# Nanobody mutations against a Caulobacteraceae cell wall hydrolase

Target, a cell wall hydrolase from Caulobacteraceae, possibly a single domain: MDDASLLALCAFQEAAGEPDDGVAAIARVVLNRMARRYASDGAIAGTVLAPDQFSWTAFEMVGGRYRRVCHTPAEVAVRADGLLSKAQNFTSQWARVQRIIREVRAGAYVGPEYDRLTDQVVLYLNPRLSQATWANPARHVCDIGRHSFYRA

Starting nanobody: QVQLQESGGGLVQAGGSLRLSCAASGRTFSRTPMGWFRQAPGKEREFVAAVTASGVDTYYADSVKGRFTISRDNAKNTVFLQMNSLKPEDTAVYYCAGIALVGGILHIDMPQYWGKGTQVTVSS

Predicted structure:
């Protein structure tokens, strides 16, 4: 899977239902992690597929419960390829995500909420669905859609 | 693979205390963040409290903060909920659950497995 497709897949899995600025923000977090070596080897694959960093890589909903379905890097790679094929069937949303990702990678994406992000933003969560000890007011940068974004 | 059994529920007067226990079977308990959820009649199941696998970090819903304490004993494969200053609005079935931890985030919307529940009734 090429880097552009992998980054687009990550944003699709994390934020397809979010505003454009929210989709762009996920891509920005991945790029910031790469630049800062935060849970990253400096490559898109080594950031997006890093163990236990993005739940879609290893978990799925089965019978109303979330289950870990991948235990090895090889299984994660196979799962990612399968999810790419499924994402491509959502033609409009996939094209939208790909455009946003292309613009973010080129440094061309602009949005009023997205523009509040800084190069230090490497963390996010949905505060209605998740909790984390690092999600405190001193680290908070902005909210975009249903996600709250944080510096390390 | 993992079975959870809650106990310690019952009838208690407002202002009283109860201690809930959740016994787990399975080899992965000590590596699994655990939580308590509750469901009152006619309402959706809601998050109450969670604790990380190590027991170091705890999380609470605003409605119970300061009154409830979650803890765990990994040697006994047990998680506990100490409930103090109970109110009639705490009346619910309480469920123990395993929770996913990904990227330093407890995904309270991603329970991996549930117990059968124990009834807590707080009378005025």
């Amino acid at each position: 899977m090429d880097d552009a497709s992998l980054l687009a897949l990550c944003a699709f899995q994390e934020a397809a239902g979010e505003p454009d600025d929210g989709v762009a923000a996920i891509a920005r977090v991945v790029l910031n992690r790469m630049a800062r070596r935060y849970a990253s080897d400096g490559a898109i694959a080594g950031t997006v597929l890093a163990p236990d960093q993005f739940s879609w890589t290893a978990f799925e909903m089965v019978g109303g419960r979330y289950r870990r379905v991948c235990h090895t890097p090889a299984e994660v790679a196979v799962r990612a390829d399968g999810l790419l094929s499924k994402a491509q069937n959502f033609t409009s949303q996939w094209a939208r995500v790909q455009r946003i990702i292309r613009e973010v990678r080129a440094g061309a994406y602009v949005g009023p909420e997205y523009d509040r992000l800084t190069d230090q933003v490497v963390l996010y969560l949905n505060p209605r669905l998740s909790q984390a000890t690092w999600a405190n007011p001193a680290r908070h940068v902005c909210d975009i859609g249903r996600h709250s974004f944080y510096r390390a | 693979q993992v079975q959870l059994q809650e106990s310690g529920g019952g009838l208690v007067q407002a202002g009283g205390s109860l201690r809930l226990s959740c016994a787990a079977s399975g080899r992965t308990f000590s590596r699994t963040p655990m939580g308590w959820f509750r469901q009152a009649p006619g309402k959706e199941r809601e998050f109450v409290a969670a604790v990380t696998a190590s027991g170091v970090d705890t999380y609470y819903a605003d409605s119970v903060k300061g009154r409830f304490t979650i803890s765990r004993d990994n040697a006994k494969n047990t998680v506990f909920l100490q409930m103090n200053s109970l109110k009639p609005e705490d009346t619910a079935v309480y469920y123990c659950a395993g929770i996913a931890l990904v990227g330093g985030i407890l995904h309270i919307d991603m329970p991996q497995y549930w117990g059968k529940g124990t009834q807590v009734t707080v009378s005025s």

The site on the target comprises loop residues Asp52 to Phe54 and Arg128 to Trp134, helical Ser55, and strand residues Phe59, Arg65, Tyr66, Arg68, Tyr124 and Leu125. Numbering runs sequentially along each chain, without an antibody scheme.

Every structure and binding outcome here is a computed prediction, not an assay measurement. Each mutant is compared with the baseline, the best design so far. The first baseline is the starting nanobody, which cannot be placed reliably on the target.

## 1. Leu106Ser and Tyr113Phe

The predicted effect of Leu106Ser with Tyr113Phe on affinity is detrimental. The pair removes a hydrophobic side chain and an aromatic hydroxyl from CDR3. Neither baseline nor mutant docks reliably, so contacts offer no explanation, and neither mutation can be singled out.

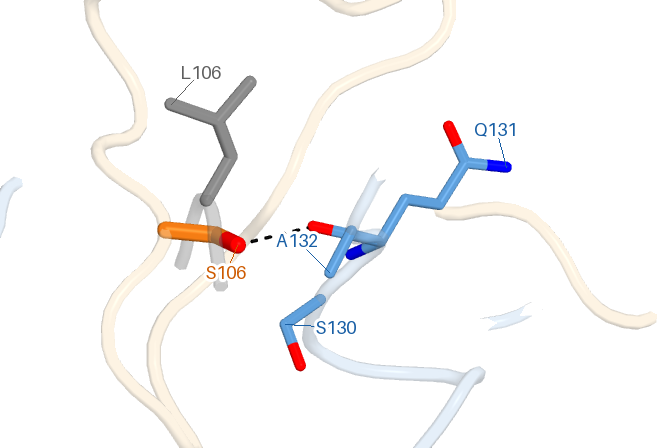
Leu106Ser, with the old side chain in gray, the new one in orange, and target Ser130, Gln131 and Ala132 in blue. Each close-up shows one of several predicted models, with close polar atoms joined by dashes; the text goes by what most predictions agree on, which may be fewer bonds.

## 2. Ile105Val and Pro111Ile

Ile105Val with Pro111Ile probably makes a better binder, by prediction, and becomes the baseline. A defined pose now appears. In CDR3, Val105 nestles against the target's hydrophobic Leu125 and Trp134, while Ile111 forms a backbone-to-backbone hydrogen bond with target Tyr66. Replacing proline frees an amide NH and relaxes the backbone, which may contribute, but the two mutations cannot be credited separately.

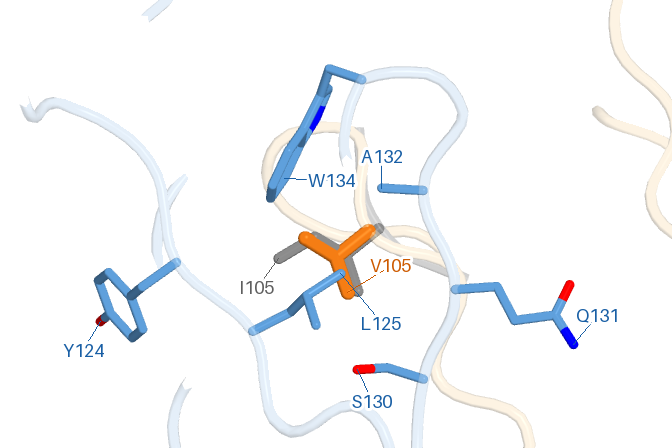
Ile105Val beside target Leu125, Trp134 and their neighbours.

## 3. Leu106Phe

The predicted affinity of Leu106Phe comes out far behind the baseline. Leu106 in CDR3 pairs its backbone with that of target Gln131, and with phenylalanine the whole pose becomes uncertain. Since the original contact is through the main chain, the ring may act indirectly, by disturbing the loop's shape.

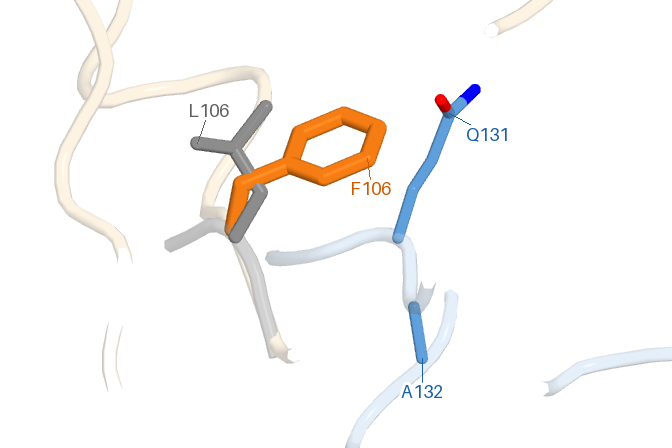
Leu106Phe near target Gln131 and Ala132.

## 4. Val102Ile

Versus the baseline, Val102Ile is predicted to bind far worse. Val102 in CDR3 is surrounded by target Asp52, Gln53, Phe54, Ser55 and Phe59. Isoleucine adds just one carbon, yet no dependable pose survives, suggesting that valine already fills the available space.

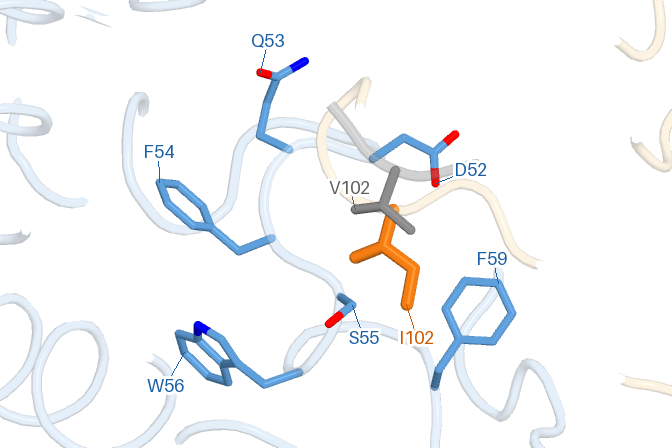
Val102Ile superimposed on the earlier design's pose, with target Asp52 through Trp56 and Phe59.

## 5. Ile111Thr

Ile111Thr leaves the binder's modelled hold on the target much looser. Ile111 bonds to target Tyr66 through the backbone, as threonine could in principle, but the mutant no longer docks convincingly. An available NH is apparently not enough. Isoleucine's larger, nonpolar side chain may help support CDR3.

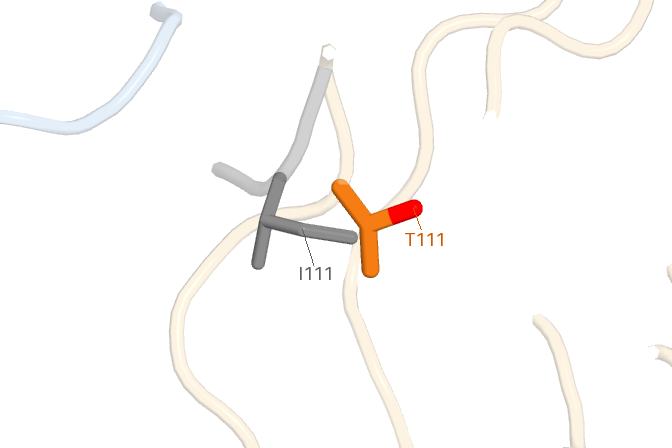
Ile111Thr, with no target residue close enough to be drawn.

## 6. Asp57Tyr

The expected effect of Asp57Tyr on affinity is strongly detrimental. Asp57 in CDR2 rests against target Thr133. Exchanging this short, acidic side chain for a large aromatic one leaves the binder's placement unresolved, perhaps through added bulk, lost charge or both.

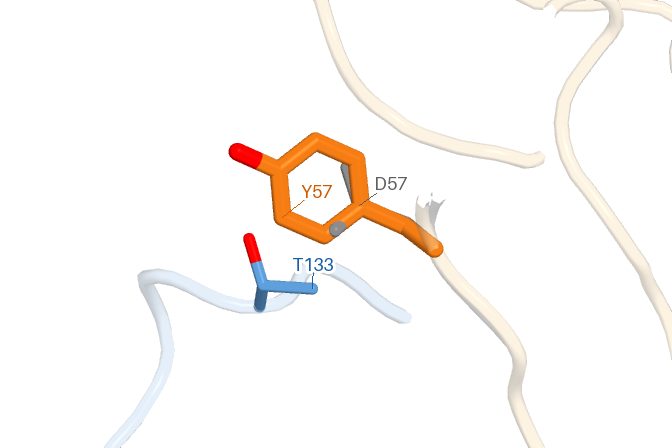
Asp57Tyr superimposed on the earlier design's pose, beside target Thr133.

## 7. Ile108Phe

Ile108Phe probably gives a better binder in the model and is carried forward. Ile108 in CDR3 touches target Leu129 and shares a backbone hydrogen bond with it. Phenylalanine keeps both interactions and also reaches target Ser130 and Gln131. The flat ring plausibly helps by covering more of this loop.

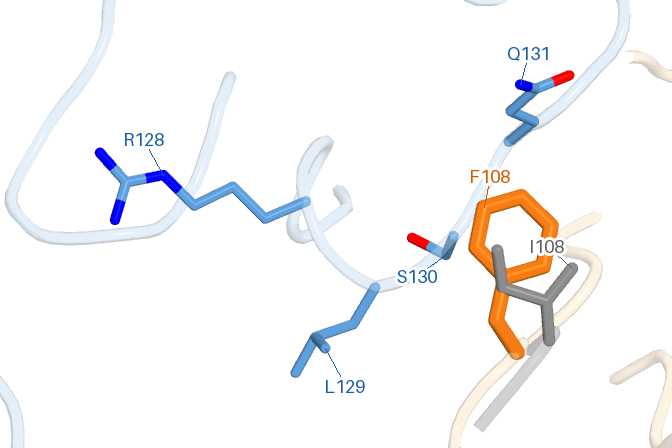
Ile108Phe alongside target Arg128, Leu129, Ser130 and Gln131.

## 8. Gln112Asn

The computed affinity of Gln112Asn falls far behind the baseline. Gln112 in CDR3 lies against the ring of target Phe59. Asparagine retains the amide but is one methylene shorter, and the pose is no longer well defined. Reach therefore seems to matter here.

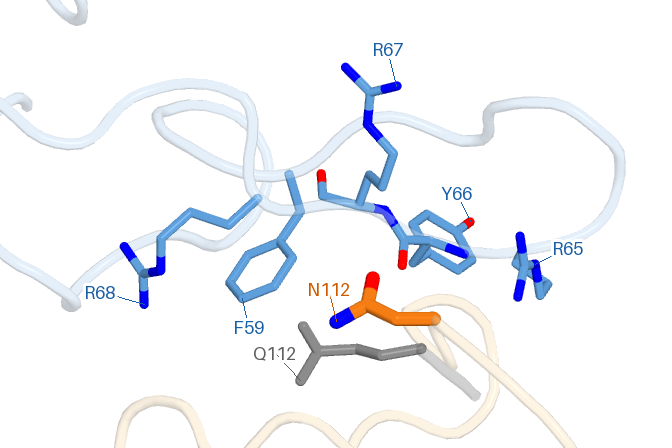
Gln112Asn superimposed on the earlier design's pose, with target Phe59 and Arg65 through Arg68.

## 9. Tyr59Gln and Tyr113Phe

Versus the baseline, Tyr59Gln with Tyr113Phe is predicted to bind worse. The binder's Tyr59, in CDR2, spans target Gln131, Ala132 and Thr133, whereas glutamine contacts only Gln131. Binder residue 113 just grazes target Arg65 with either ring. Lost coverage at position 59 is the likelier cause, although the pairing prevents a firm assignment.

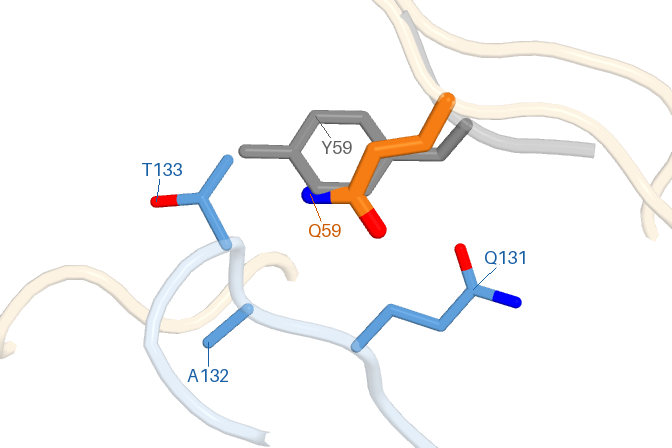
Tyr59Gln beside target Gln131, Ala132 and Thr133.

## 10. Met110Leu

Met110Leu leaves the predicted grip on the target much looser. Met110 in CDR3 fits against target Ser55, Phe59 and Tyr66, a largely aromatic patch that suits a flexible, sulfur-bearing chain. Leucine is also hydrophobic but yields no reliable pose, possibly because it is shorter and branched.

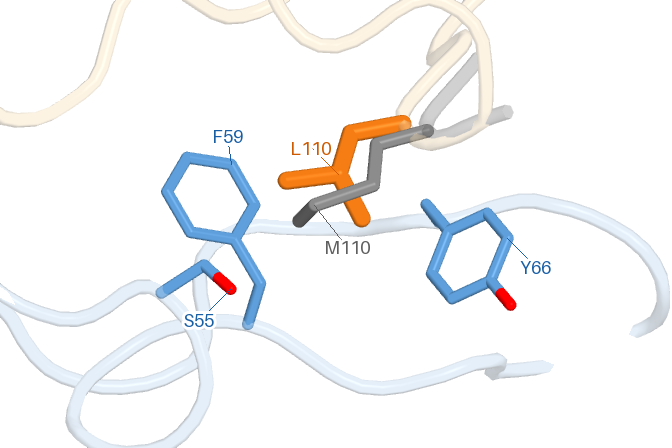
Met110Leu among target Ser55, Phe59 and Tyr66.

## 11. Asp57Gln

The predicted effect of Asp57Gln on affinity is detrimental. Glutamine still touches target Thr133, but the binder's Tyr59 loses contact with target Ala132 and Thr133. Elsewhere, binder Trp114 meets target Arg65, and binder Arg45 comes close to that same positive charge. The interface seems to shift unfavorably. Both replacements for Asp57 are larger and neutral, so size and charge remain entangled.

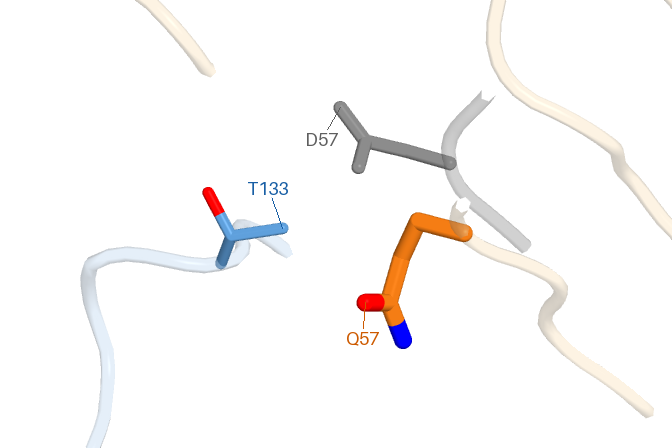
Asp57Gln beside target Thr133.

## 12. Val105Gln

Val105Gln is probably a worse binder, according to the prediction. Glutamine preserves valine's contacts with target Leu125 and Trp134, and adds hydrogen bonds to target Ser130 and the backbone of target Tyr124. Those bonds may not repay the cost of stripping water from an amide and fixing a flexible chain against a hydrophobic patch.

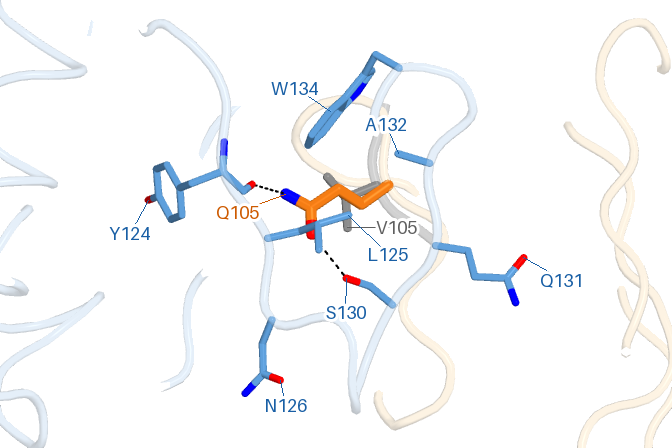
Val105Gln with target Tyr124, Leu125, Ser130, Trp134 and nearby residues.

## 13. Leu106Ile

The modelled affinity of Leu106Ile comes out far behind the baseline. The pose that held Leu106's backbone against target Gln131 gives way to an uncertain one, although the side chain's size is unchanged. Together with the phenylalanine result, this suggests that CDR3 needs leucine's particular shape, which the contacts alone do not explain.

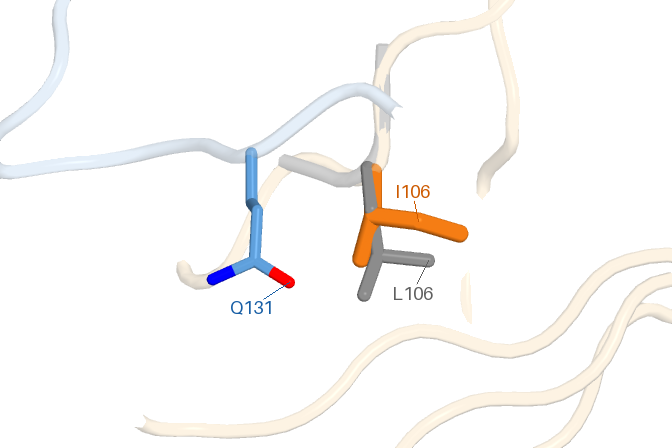
Leu106Ile near target Gln131.

## 14. Pro33Ala

Versus the baseline, Pro33Ala is predicted to bind better, and it is retained. Neither residue at this CDR1 position makes a lasting contact with the target, so the interface offers no direct explanation. Removing proline's constraint might help the neighbouring loops settle.

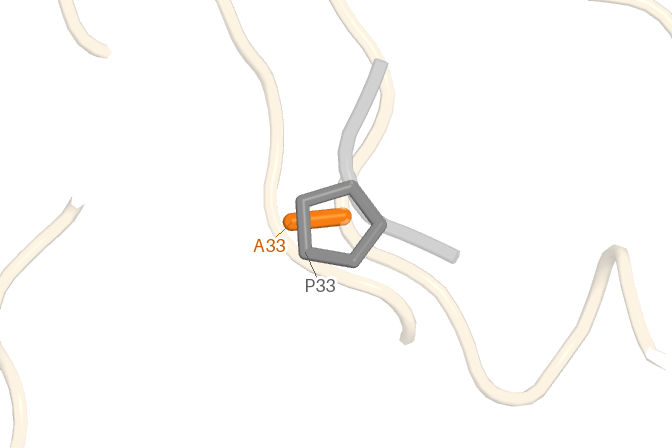
Pro33Ala, with no target residue near enough to be shown.

## 15. Val105Trp

Val105Trp leaves the expected hold on the target much looser. Valine sits against target Leu125 and Trp134, while the tryptophan mutant has no settled placement. The indole is probably too bulky. Glutamine also fares worse here, so the patch appears to prefer a residue that is both compact and nonpolar.

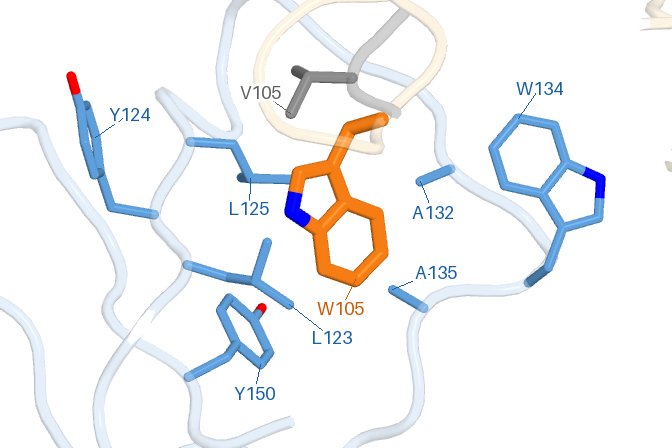
Val105Trp with target Leu125, Trp134 and surrounding residues.

## 16. Ala100Val and Phe108Ile

The computed effect of Ala100Val with Phe108Ile on affinity is strongly detrimental. In the baseline CDR3, Ala100 touches target Phe59 and Phe108 covers target Leu129 to Gln131. The mutant cannot be positioned with confidence. Phe108Ile undoes an earlier gain, but earlier designs dock with Ile108, so crowding by Val100 may contribute. That mutation is never tested alone.

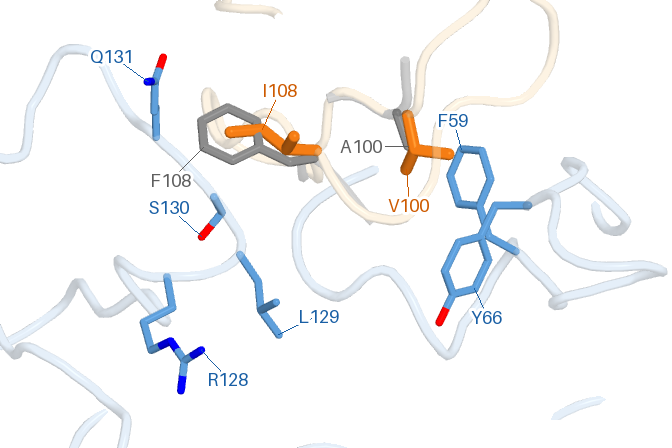
Phe108Ile and Ala100Val with target Phe59, Tyr66 and Arg128 through Gln131.

## 17. Tyr59Phe

Tyr59Phe is probably a better binder, as modelled, and becomes the baseline. The CDR2 ring lies across target Gln131, Ala132 and Thr133 both before and after, so contacts do not explain the gain. The ring seems to be the useful part, and dropping the hydroxyl may make it easier to bury.

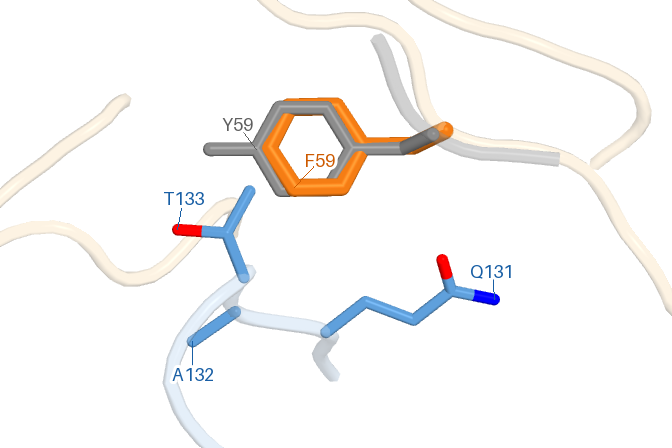
Tyr59Phe beside target Gln131, Ala132 and Thr133.

## The best design

The best design carries Pro33Ala, Tyr59Phe, Ile105Val, Ile108Phe and Pro111Ile. It is predicted to bind far better than the starting nanobody, with a confidently modelled interface.

Final sequence: QVQLQESGGGLVQAGGSLRLSCAASGRTFSRTAMGWFRQAPGKEREFVAAVTASGVDTFYADSVKGRFTISRDNAKNTVFLQMNSLKPEDTAVYYCAGIALVGGVLHFDMIQYWGKGTQVTVSS

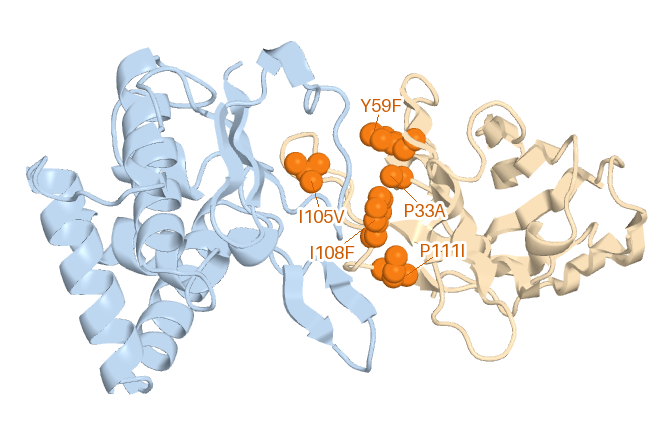
The final complex, with the target in pale blue, the binder in pale orange, and side chains that differ from the start as orange spheres.

## What this target wants from a binder

The predictions favor a closely fitted, largely hydrophobic CDR3. Around target Phe59, the binder's Ala100, Val102, Met110 and Gln112 carry the interface, and the last three each resist even a conservative substitution. Target Leu125 and Trp134 suit a compact nonpolar residue such as Val105. Aromatic rings are favored along the target's Leu129 to Thr133 loop, with phenylalanine at binder positions 108 and 59, accompanied by a short, acidic Asp57.

Main-chain hydrogen bonds join binder Gly103, Leu106, Phe108 and Ile111 to target Asp52, Gln131, Leu129 and Tyr66, respectively, and the backbone of framework Tyr60 also bonds to target Gln131. Side chains still matter here, with leucine preferred at 106 and isoleucine at 111. Away from direct contact, alanine is favored over proline at binder position 33.

The predictions argue against added bulk at binder positions 57, 102 and 105, polar replacements at 105 and 111, and shortening Gln112. Above all, they favor preserving side-chain shape in CDR3, where similar chemistry or extra hydrogen bonds do not guarantee a gain.